Interface edits in a nanobody against a ParE-like toxin domain

Target, a ParE-like toxin domain-containing protein from Cedecea sp. NFIX57: MPRTNVVEAVPGLTLASPAPPACLSKANRQVMAFREGAHNYCQLKDRRQKGVLKINVGPFWRLFSRNNGESWVLMTHERYDTERKKKR

Starting nanobody: EVKLVESGGGLVQPGGSLRLSCAASGSISSFDDTGWYRQTPGKQRDLVADIYSNGDKFYGDSVKGRFTISRDNTKNTVYLQMNSLKPEDTAVYYCYGVTSSDKTYWGQGTQVTVSS

Computed backbone of the complex, before any changes:
């Protein structure tokens, strides 16, 4: 995992890069909603990797998980496009 | 392809109100995040407000308490009620929507001018 420069806002959410406060607030709420059972995510279907999920955070940010939502990384849309194409 | 069309902008005096509408050419049920950004010349776009399909709402700090976002899925429209308008609210307001499949749509923008 790349090192992040921000403190966990909720357990299991880290930031890949600094985010605007409103974006972070949205991300925190969406992770909480996920844990409450909301279907606010999309499972990436192009891989045999199970548990690869994303949640949209406005037009420019994404929440990304490789462990079925156990933990999330908030990143820019551009970084998310690169990350989701990585093979594992 | 979905088109988003803003309306409701205009000239208003400080302290006044405006209601912006963002009408979609198709169902907005596919959008999990809809909202508004604004931009003044020479500045970056600012998040004004957005609303998720689950009803969660978020506001930029400068508009919190004065603006209210709402979403009407039966009319395929997102609304922004802007109260207690200030000169610093002057900007072009852009509607956006992000689908669950990660596609983003933008409106053409509507000018809001707050001036005496």
């Amino acid at each position: 995992m790349p090192r992040t420069n921000v403190v966990e806002a909720v357990p299991g959410l880290t930031l890949a890069s600094p985010a605007p406060p409103a974006c972070l607030s949205k991300a925190n709420r969406q992770v909480m909603a996920f844990r409450e059972g909301a279907h606010n995510y999309c499972q990436l279907k192009d891989r045999r990797q199970k548990g690869v999920l994303k949640i949209n955070v406005g037009p420019f940010w994404r929440l990304f998980s490789r462990n079925n939502g156990e933990s999330w990384v908030l990143m820019t849309h551009e970084r998310y496009d690169t990350e989701r194409k990585k093979k594992r | 392809e979905v088109k988003l069309v803003e309306s409701g902008g205009g000239l208003v005096q400080p302290g006044g109100s405006l209601r912006l509408s963002c009408a979609a050419s198709g169902s907005i049920s596919s959008f999990d995040d809809t909202g508004w950004y604004r931009q003044t010349p020479g500045k970056q776009r600012d998040l004004v407000a957005d609303i998720y399909s689950n009803g969660d709402k978020f506001y930029g700090d400068s508009v919190k308490g004065r603006f209210t976002i709402s979403r009407d899925n039966t009319k395929n429209t997102v609304y922004l009620q802007m109260n207690s308008l200030k000169p610093e609210d002057t900007a072009v307001y852009y509607c956006y929507g992000v689908t669950s499949s990660d596609k983003t749509y933008w409106g053409q923008g509507t000018q809001v001018t707050v001036s005496s």

Residues are numbered sequentially along each chain, without an antibody scheme. In the starting model, the binder's CDR2 met a target helix bearing Lys26, Arg29 and Gln30, while CDR3 ran alongside target strand residues Lys54 and Asn56 and reached Arg62. Binder framework residues Tyr37 and Trp106 covered a target loop at Pro59 and Phe60. All structures, and all verdicts on stronger, weaker or unchanged binding, were computed rather than measured. Each candidate was made from, and compared with, the best design so far, called the parent.

Candidate 1 changed aspartate 32 to tyrosine in CDR1 and phenylalanine 58 to leucine in CDR2. Asp32 had hydrogen-bonded to target Asn56, and Phe58 had rested on target Ser25, Lys26 and Arg29. The candidate ranked far lower. No reliable pose emerged, so the contacts could not show which edit was responsible.

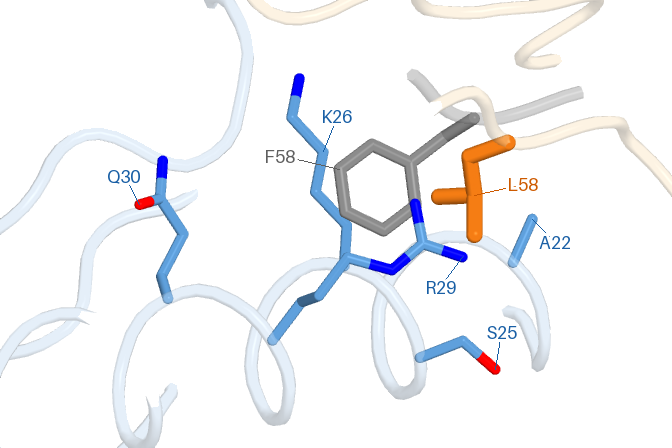
Phenylalanine 58 to leucine near target Ser25, Lys26 and Arg29, with the old side chain gray, the new one orange and target residues blue. Each close-up shows one of several predicted models, with close polar atoms joined by dashes; the description keeps to bonds found in a majority of the models.

Candidate 2 changed phenylalanine 58 to asparagine, against the same helix, and tyrosine 96 to phenylalanine in CDR3, where the tyrosine had covered target Gly58 and Pro59. It was a poorer predicted binder. Phe96 kept those loop contacts, but Asn58 reached only target Lys26. Reduced helix coverage may have mattered, although the edits were not separated.

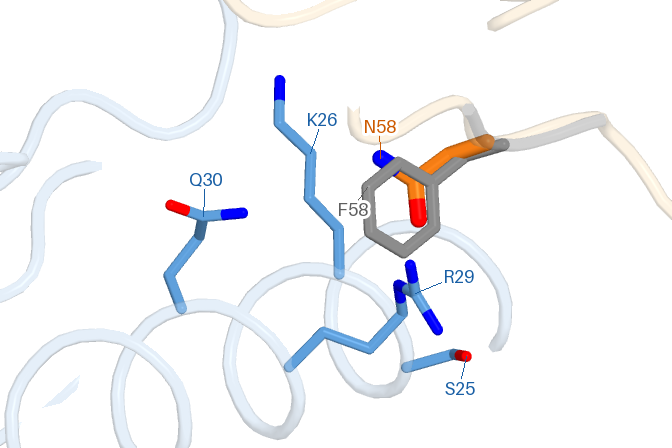
Phenylalanine 58 to asparagine beside target Ser25, Lys26, Arg29 and Gln30.

Candidate 3 combined aspartate 50 to tyrosine with phenylalanine 58 to glutamate. Both CDR2 residues had touched target Lys26, with Asp50 forming a salt bridge. It scored far below the parent and could not be placed with confidence. Trading the positions of an acid and a ring may have spoiled the fit around the lysine.

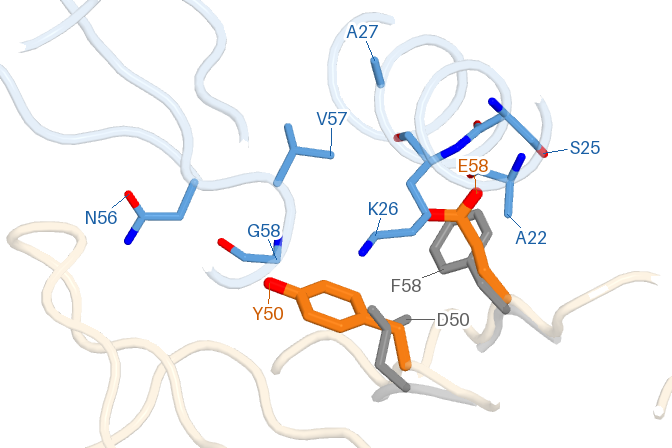
Aspartate 50 to tyrosine and phenylalanine 58 to glutamate, overlaid on the parent's pose near target Ser25, Lys26 and Gly58.

Candidate 4 changed aspartate 33 to serine in CDR1. The aspartate had formed a salt bridge with target Lys26 and a hydrogen bond to the target backbone at Gly58. The modelled interface improved, and this design became the parent. Ser33 hydrogen-bonded to target Asn56, which binder Asp32 released. Binder Leu47 gained contact with target Lys26 and Gly58, and binder Asn54 with target His39, while binder Asp56 lost its salt bridge to target Arg29. A small neutral residue may have fitted more easily where binder Asp50 already offered the lysine a negative charge.

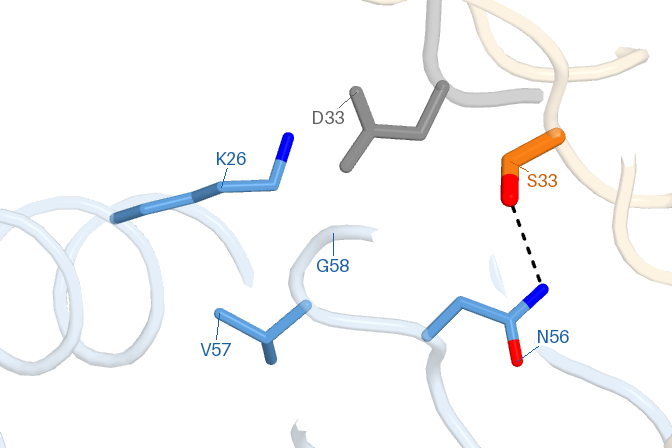
Aspartate 33 to serine among target Lys26, Asn56, Val57 and Gly58.

Candidate 5 changed serine 33 to isoleucine and tyrosine 52 to glycine. Both had hydrogen-bonded to target Asn56, and the CDR2 tyrosine had also lain against target Lys26, Gln30 and Asn40. The result was expected to be a much weaker binder. Its placement was uncertain, and either the missing ring or the added bulk at position 33 could have contributed.

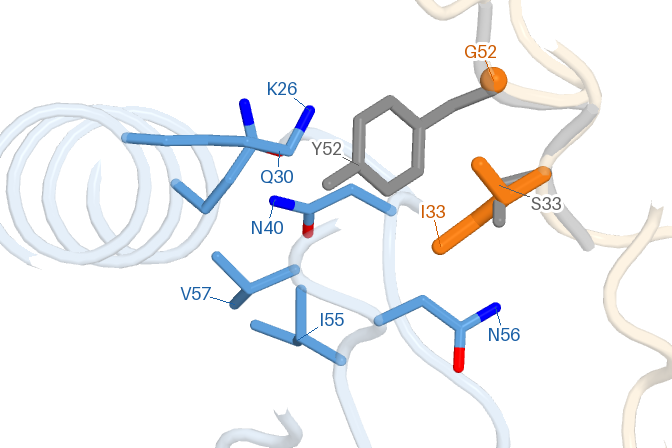
Serine 33 to isoleucine and tyrosine 52 to glycine, overlaid on the parent's pose near target Lys26, Gln30 and Asn56.

Candidate 6 changed serine 100 to isoleucine and aspartate 102 to proline in CDR3. Ser100 had touched target Cys42. Asp102 had formed salt bridges with target Lys54 and Arg62 and touched Tyr80, but lay close to the like-charged target Asp81. The candidate ranked higher and both edits were carried forward. In a shifted pose, Ile100 lay against target Asn40, Tyr41 and Cys42, its backbone hydrogen-bonding to Lys54 and Asn56, while Pro102 rested on target Arg62. Binder Asp32 took back the Asn56 bond from Ser33, and binder Asp56 regained target Arg29. Relief of charge repulsion, a stiffer loop and added nonpolar contact were all plausible causes.

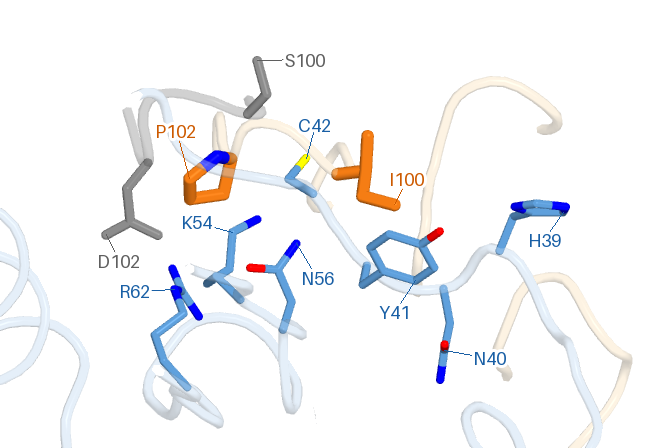
Serine 100 to isoleucine and aspartate 102 to proline near target Tyr41, Cys42, Lys54 and Arg62.

Candidate 7 changed tyrosine 52 to isoleucine and threonine 104 to isoleucine. Tyr52 had covered target Lys26 and Gln30 and hydrogen-bonded to the Gly58 backbone, whereas Thr104 in CDR3 had only grazed target Pro59. This was a far poorer predicted binder, with no dependable pose. Isoleucine cannot replace the tyrosine's polar contact, a possible cause, though neither edit was tested alone.

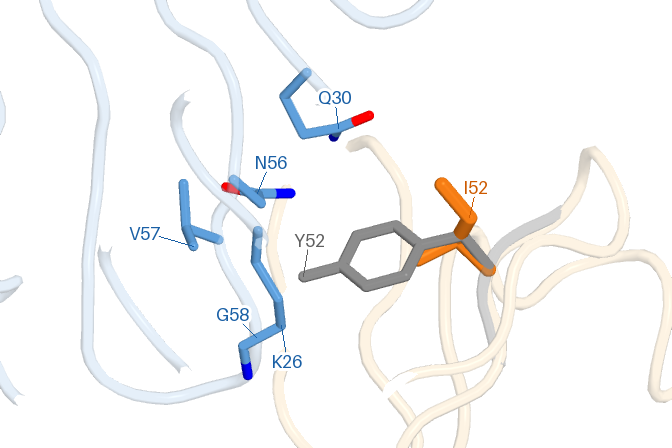
Tyrosine 52 to isoleucine, overlaid on the parent's pose near target Lys26, Gln30 and Gly58.

Candidate 8 changed isoleucine 100 to serine, where the isoleucine had contacted target Asn40, Tyr41 and Cys42. It ranked about level with the parent, which was retained. Ser100 lost that packing but kept a backbone hydrogen bond to target Lys54. The isoleucine therefore seemed dispensable, pointing to the proline edit as the main source of candidate 6's gain.

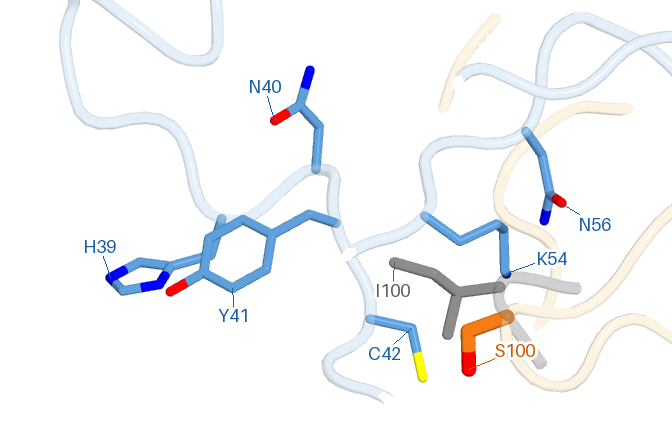
Isoleucine 100 to serine near target Asn40, Tyr41, Cys42 and Lys54.

Candidate 9 changed phenylalanine 58 to glutamine and valine 98 to threonine. Phe58 had leaned on target Lys26 and Arg29, and Val98 in CDR3 had brushed target Asn56, Gly58 and Pro59. It scored above the parent and replaced it. Gln58 lay against target Ala22 and Lys26, while Thr98 remained in marginal contact. The salt bridge to target Lys26 passed from binder Asp50 to Asp56. A long polar side chain may have suited this charged helix, but the credit could not be divided between the edits.

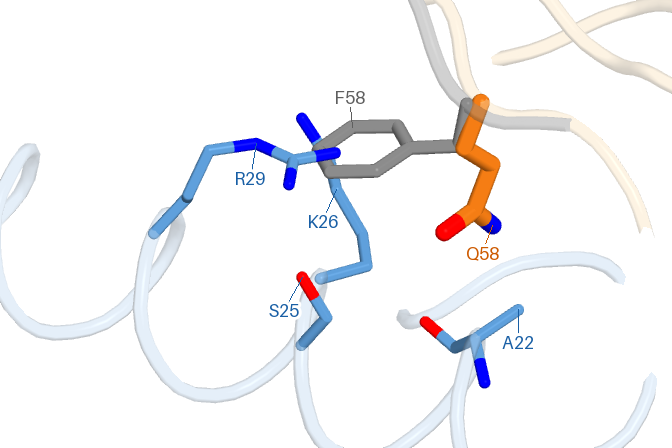
Phenylalanine 58 to glutamine beside target Ala22, Lys26 and Arg29.

Candidate 10 changed threonine 99 to leucine, at a CDR3 position whose backbone hydrogen-bonded to target Asn56. Predicted binding was essentially unchanged, and the parent stayed. Leu99 kept the bond, presumably because it did not involve the side chain.

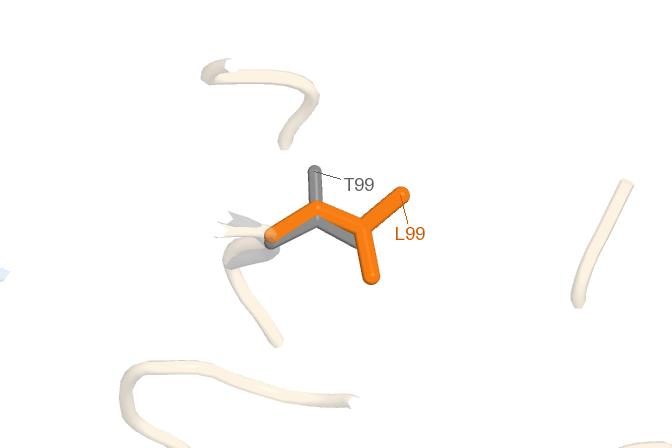
Threonine 99 to leucine, with no target residue close enough to be drawn.

Candidate 11 changed threonine 99 to tyrosine and isoleucine 100 to arginine. Their backbones had held the target strand at Lys54 and Asn56, and Ile100 had touched target Cys42. The modelled interface deteriorated sharply. Both new residues made only glancing contact, and the backbone hydrogen bonds from binder positions 99 to 101 disappeared. Added bulk, or a positive charge near target Lys54, may have pushed the loop away.

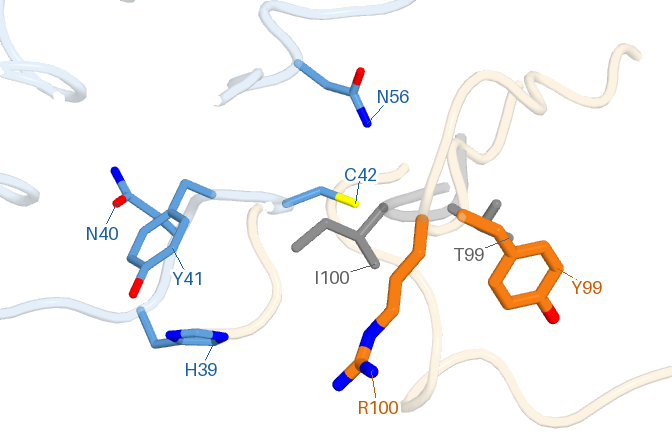
Threonine 99 to tyrosine and isoleucine 100 to arginine near target Tyr41, Cys42 and Asn56.

Candidate 12 changed tyrosine 52 to asparagine and proline 102 to serine. The tyrosine had engaged target Lys26, Gln30 and Gly58, and the proline target Arg62. The candidate ranked far lower. It adopted a different pose, with Asn52 hydrogen-bonded to the target His39 backbone, and Ser102 bonded to target Arg62 and touching His77 and Tyr80. These contacts apparently did not compensate for the lost arrangement.

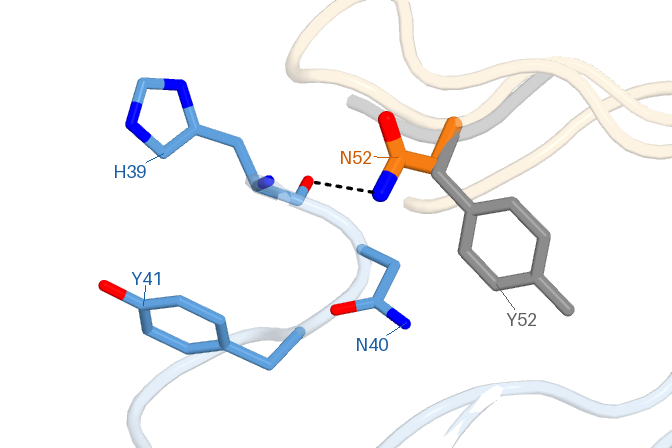
Tyrosine 52 to asparagine near target His39, Asn40 and Tyr41, with the parent overlaid on the new pose.

Candidate 13 changed tyrosine 52 to aspartate and threonine 98 to isoleucine. Tyr52 had covered target Lys26 and Gln30, while Thr98 had scarcely reached the target. It scored about the same as the parent and was not adopted. Asp52 formed a salt bridge with target Lys26, Ile98 pressed against target Asn56, and binder Gln58 gained hydrogen bonds to target Ala22 and Arg29. Together these may have offset the loss of the ring.

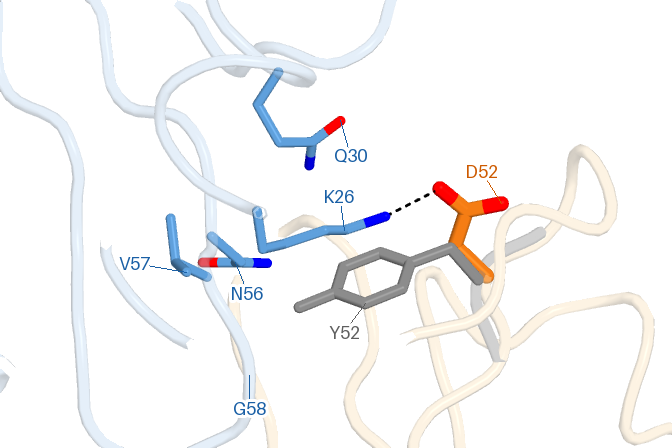
Tyrosine 52 to aspartate near target Lys26, Gln30 and Asn56.

Candidate 14 changed asparagine 54 to tryptophan in CDR2 and isoleucine 100 to leucine. Asn54 had lacked a consistent partner, whereas Ile100 had contacted target Cys42, Lys54 and Asn56. It was expected to be a far weaker binder and gave no trustworthy pose. The parent's contacts did not explain so large a drop.

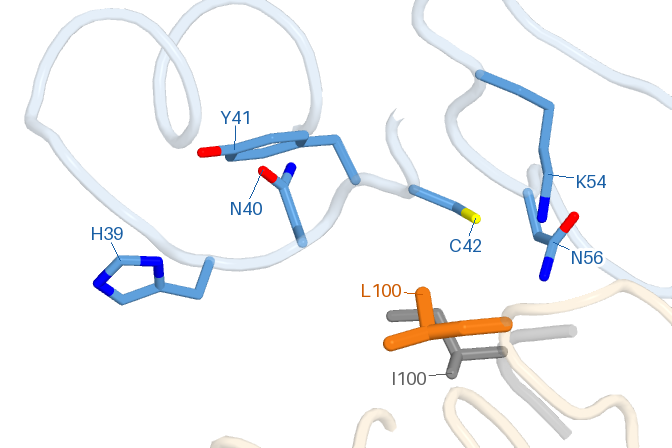
Isoleucine 100 to leucine near target Cys42, Lys54 and Asn56.

Candidate 15 changed tyrosine 96 to leucine and proline 102 to asparagine, replacing residues that had rested on target Pro59 and Arg62, respectively. It scored far below the parent, and its position on the target was unresolved. Losing aromatic packing, loop rigidity or both may have been responsible.

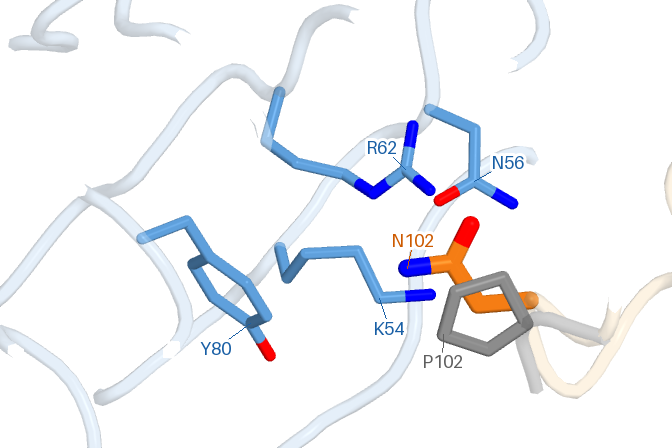
Proline 102 to asparagine, overlaid on the parent's pose near target Lys54, Arg62 and Tyr80.

Candidate 16 changed glutamine 58 to serine and tyrosine 96 to aspartate. Gln58 had touched target Ala22 and Lys26, and Tyr96 target Pro59. It was a much poorer predicted binder, without a reliable pose. Serine may have been too short to span the helix, and a charge would be expected to sit poorly against proline.

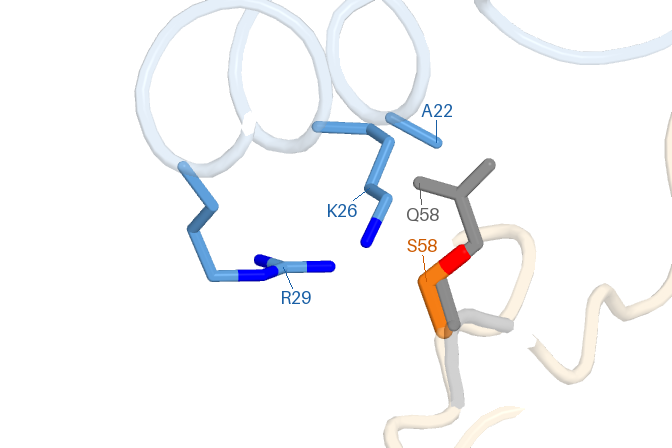
Glutamine 58 to serine, overlaid on the parent's pose near target Ala22, Lys26 and Arg29.

Candidate 17 changed tyrosine 96 to glycine and serine 101 to leucine. Tyr96 had covered target Pro59, and the Ser101 backbone had hydrogen-bonded to target Lys54. It ranked far lower and could not be placed confidently. Loss of the ring was again a plausible cause, though not an isolated one.

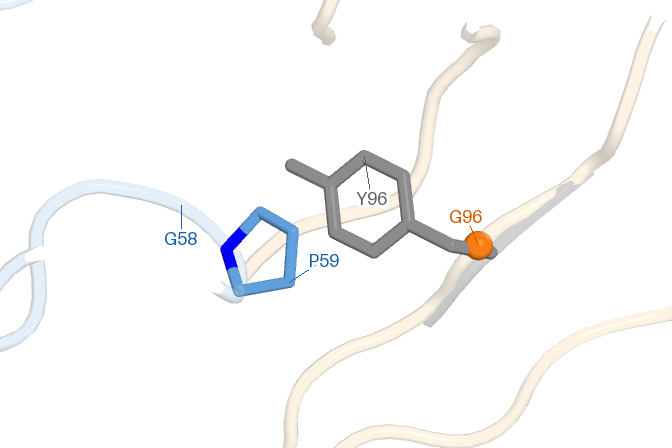
Tyrosine 96 to glycine, overlaid on the parent's pose near target Gly58 and Pro59.

The best design was candidate 9, which carried Ser33, Gln58, Thr98, Ile100 and Pro102. It ranked far higher than the starting nanobody and had a confidently predicted interface.

Final nanobody: EVKLVESGGGLVQPGGSLRLSCAASGSISSFDSTGWYRQTPGKQRDLVADIYSNGDKQYGDSVKGRFTISRDNTKNTVYLQMNSLKPEDTAVYYCYGTTISPKTYWGQGTQVTVSS

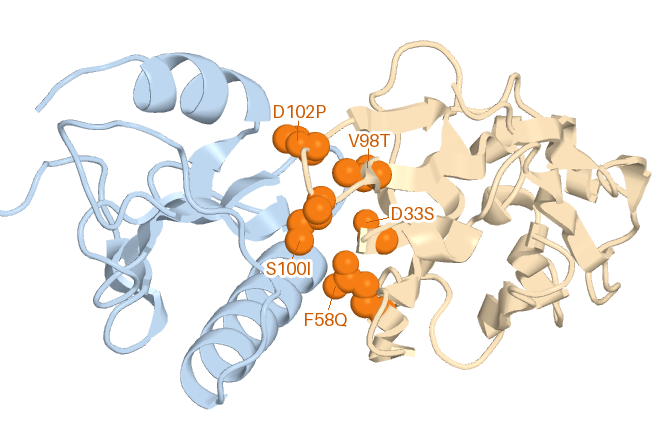
The final complex, with the target pale blue, the binder pale orange and side chains that differ from the start as orange spheres.

Overall, the predictions favored a binder that met the target's basic helix with an acidic Asp56, a long polar Gln58 and an aromatic Tyr52, with a small neutral residue at position 33. Aspartate was tolerated at binder position 52 alongside Ile98. The target's Pro59 and Phe60 loop was covered by the binder's aromatic Tyr37, Tyr96 and Trp106, of which only Tyr96 was varied. The target strand was held by binder Asp32 and the backbone of positions 99 to 101, where leucine at 99 or serine at 100 made little difference, and proline appeared preferable to an acid at 102.

The predictions disfavored designs with a nonaromatic residue at binder position 96, with glycine, isoleucine or asparagine at 52, or with bulky tyrosine and arginine together at 99 and 100. Each of these cautions rested on paired edits.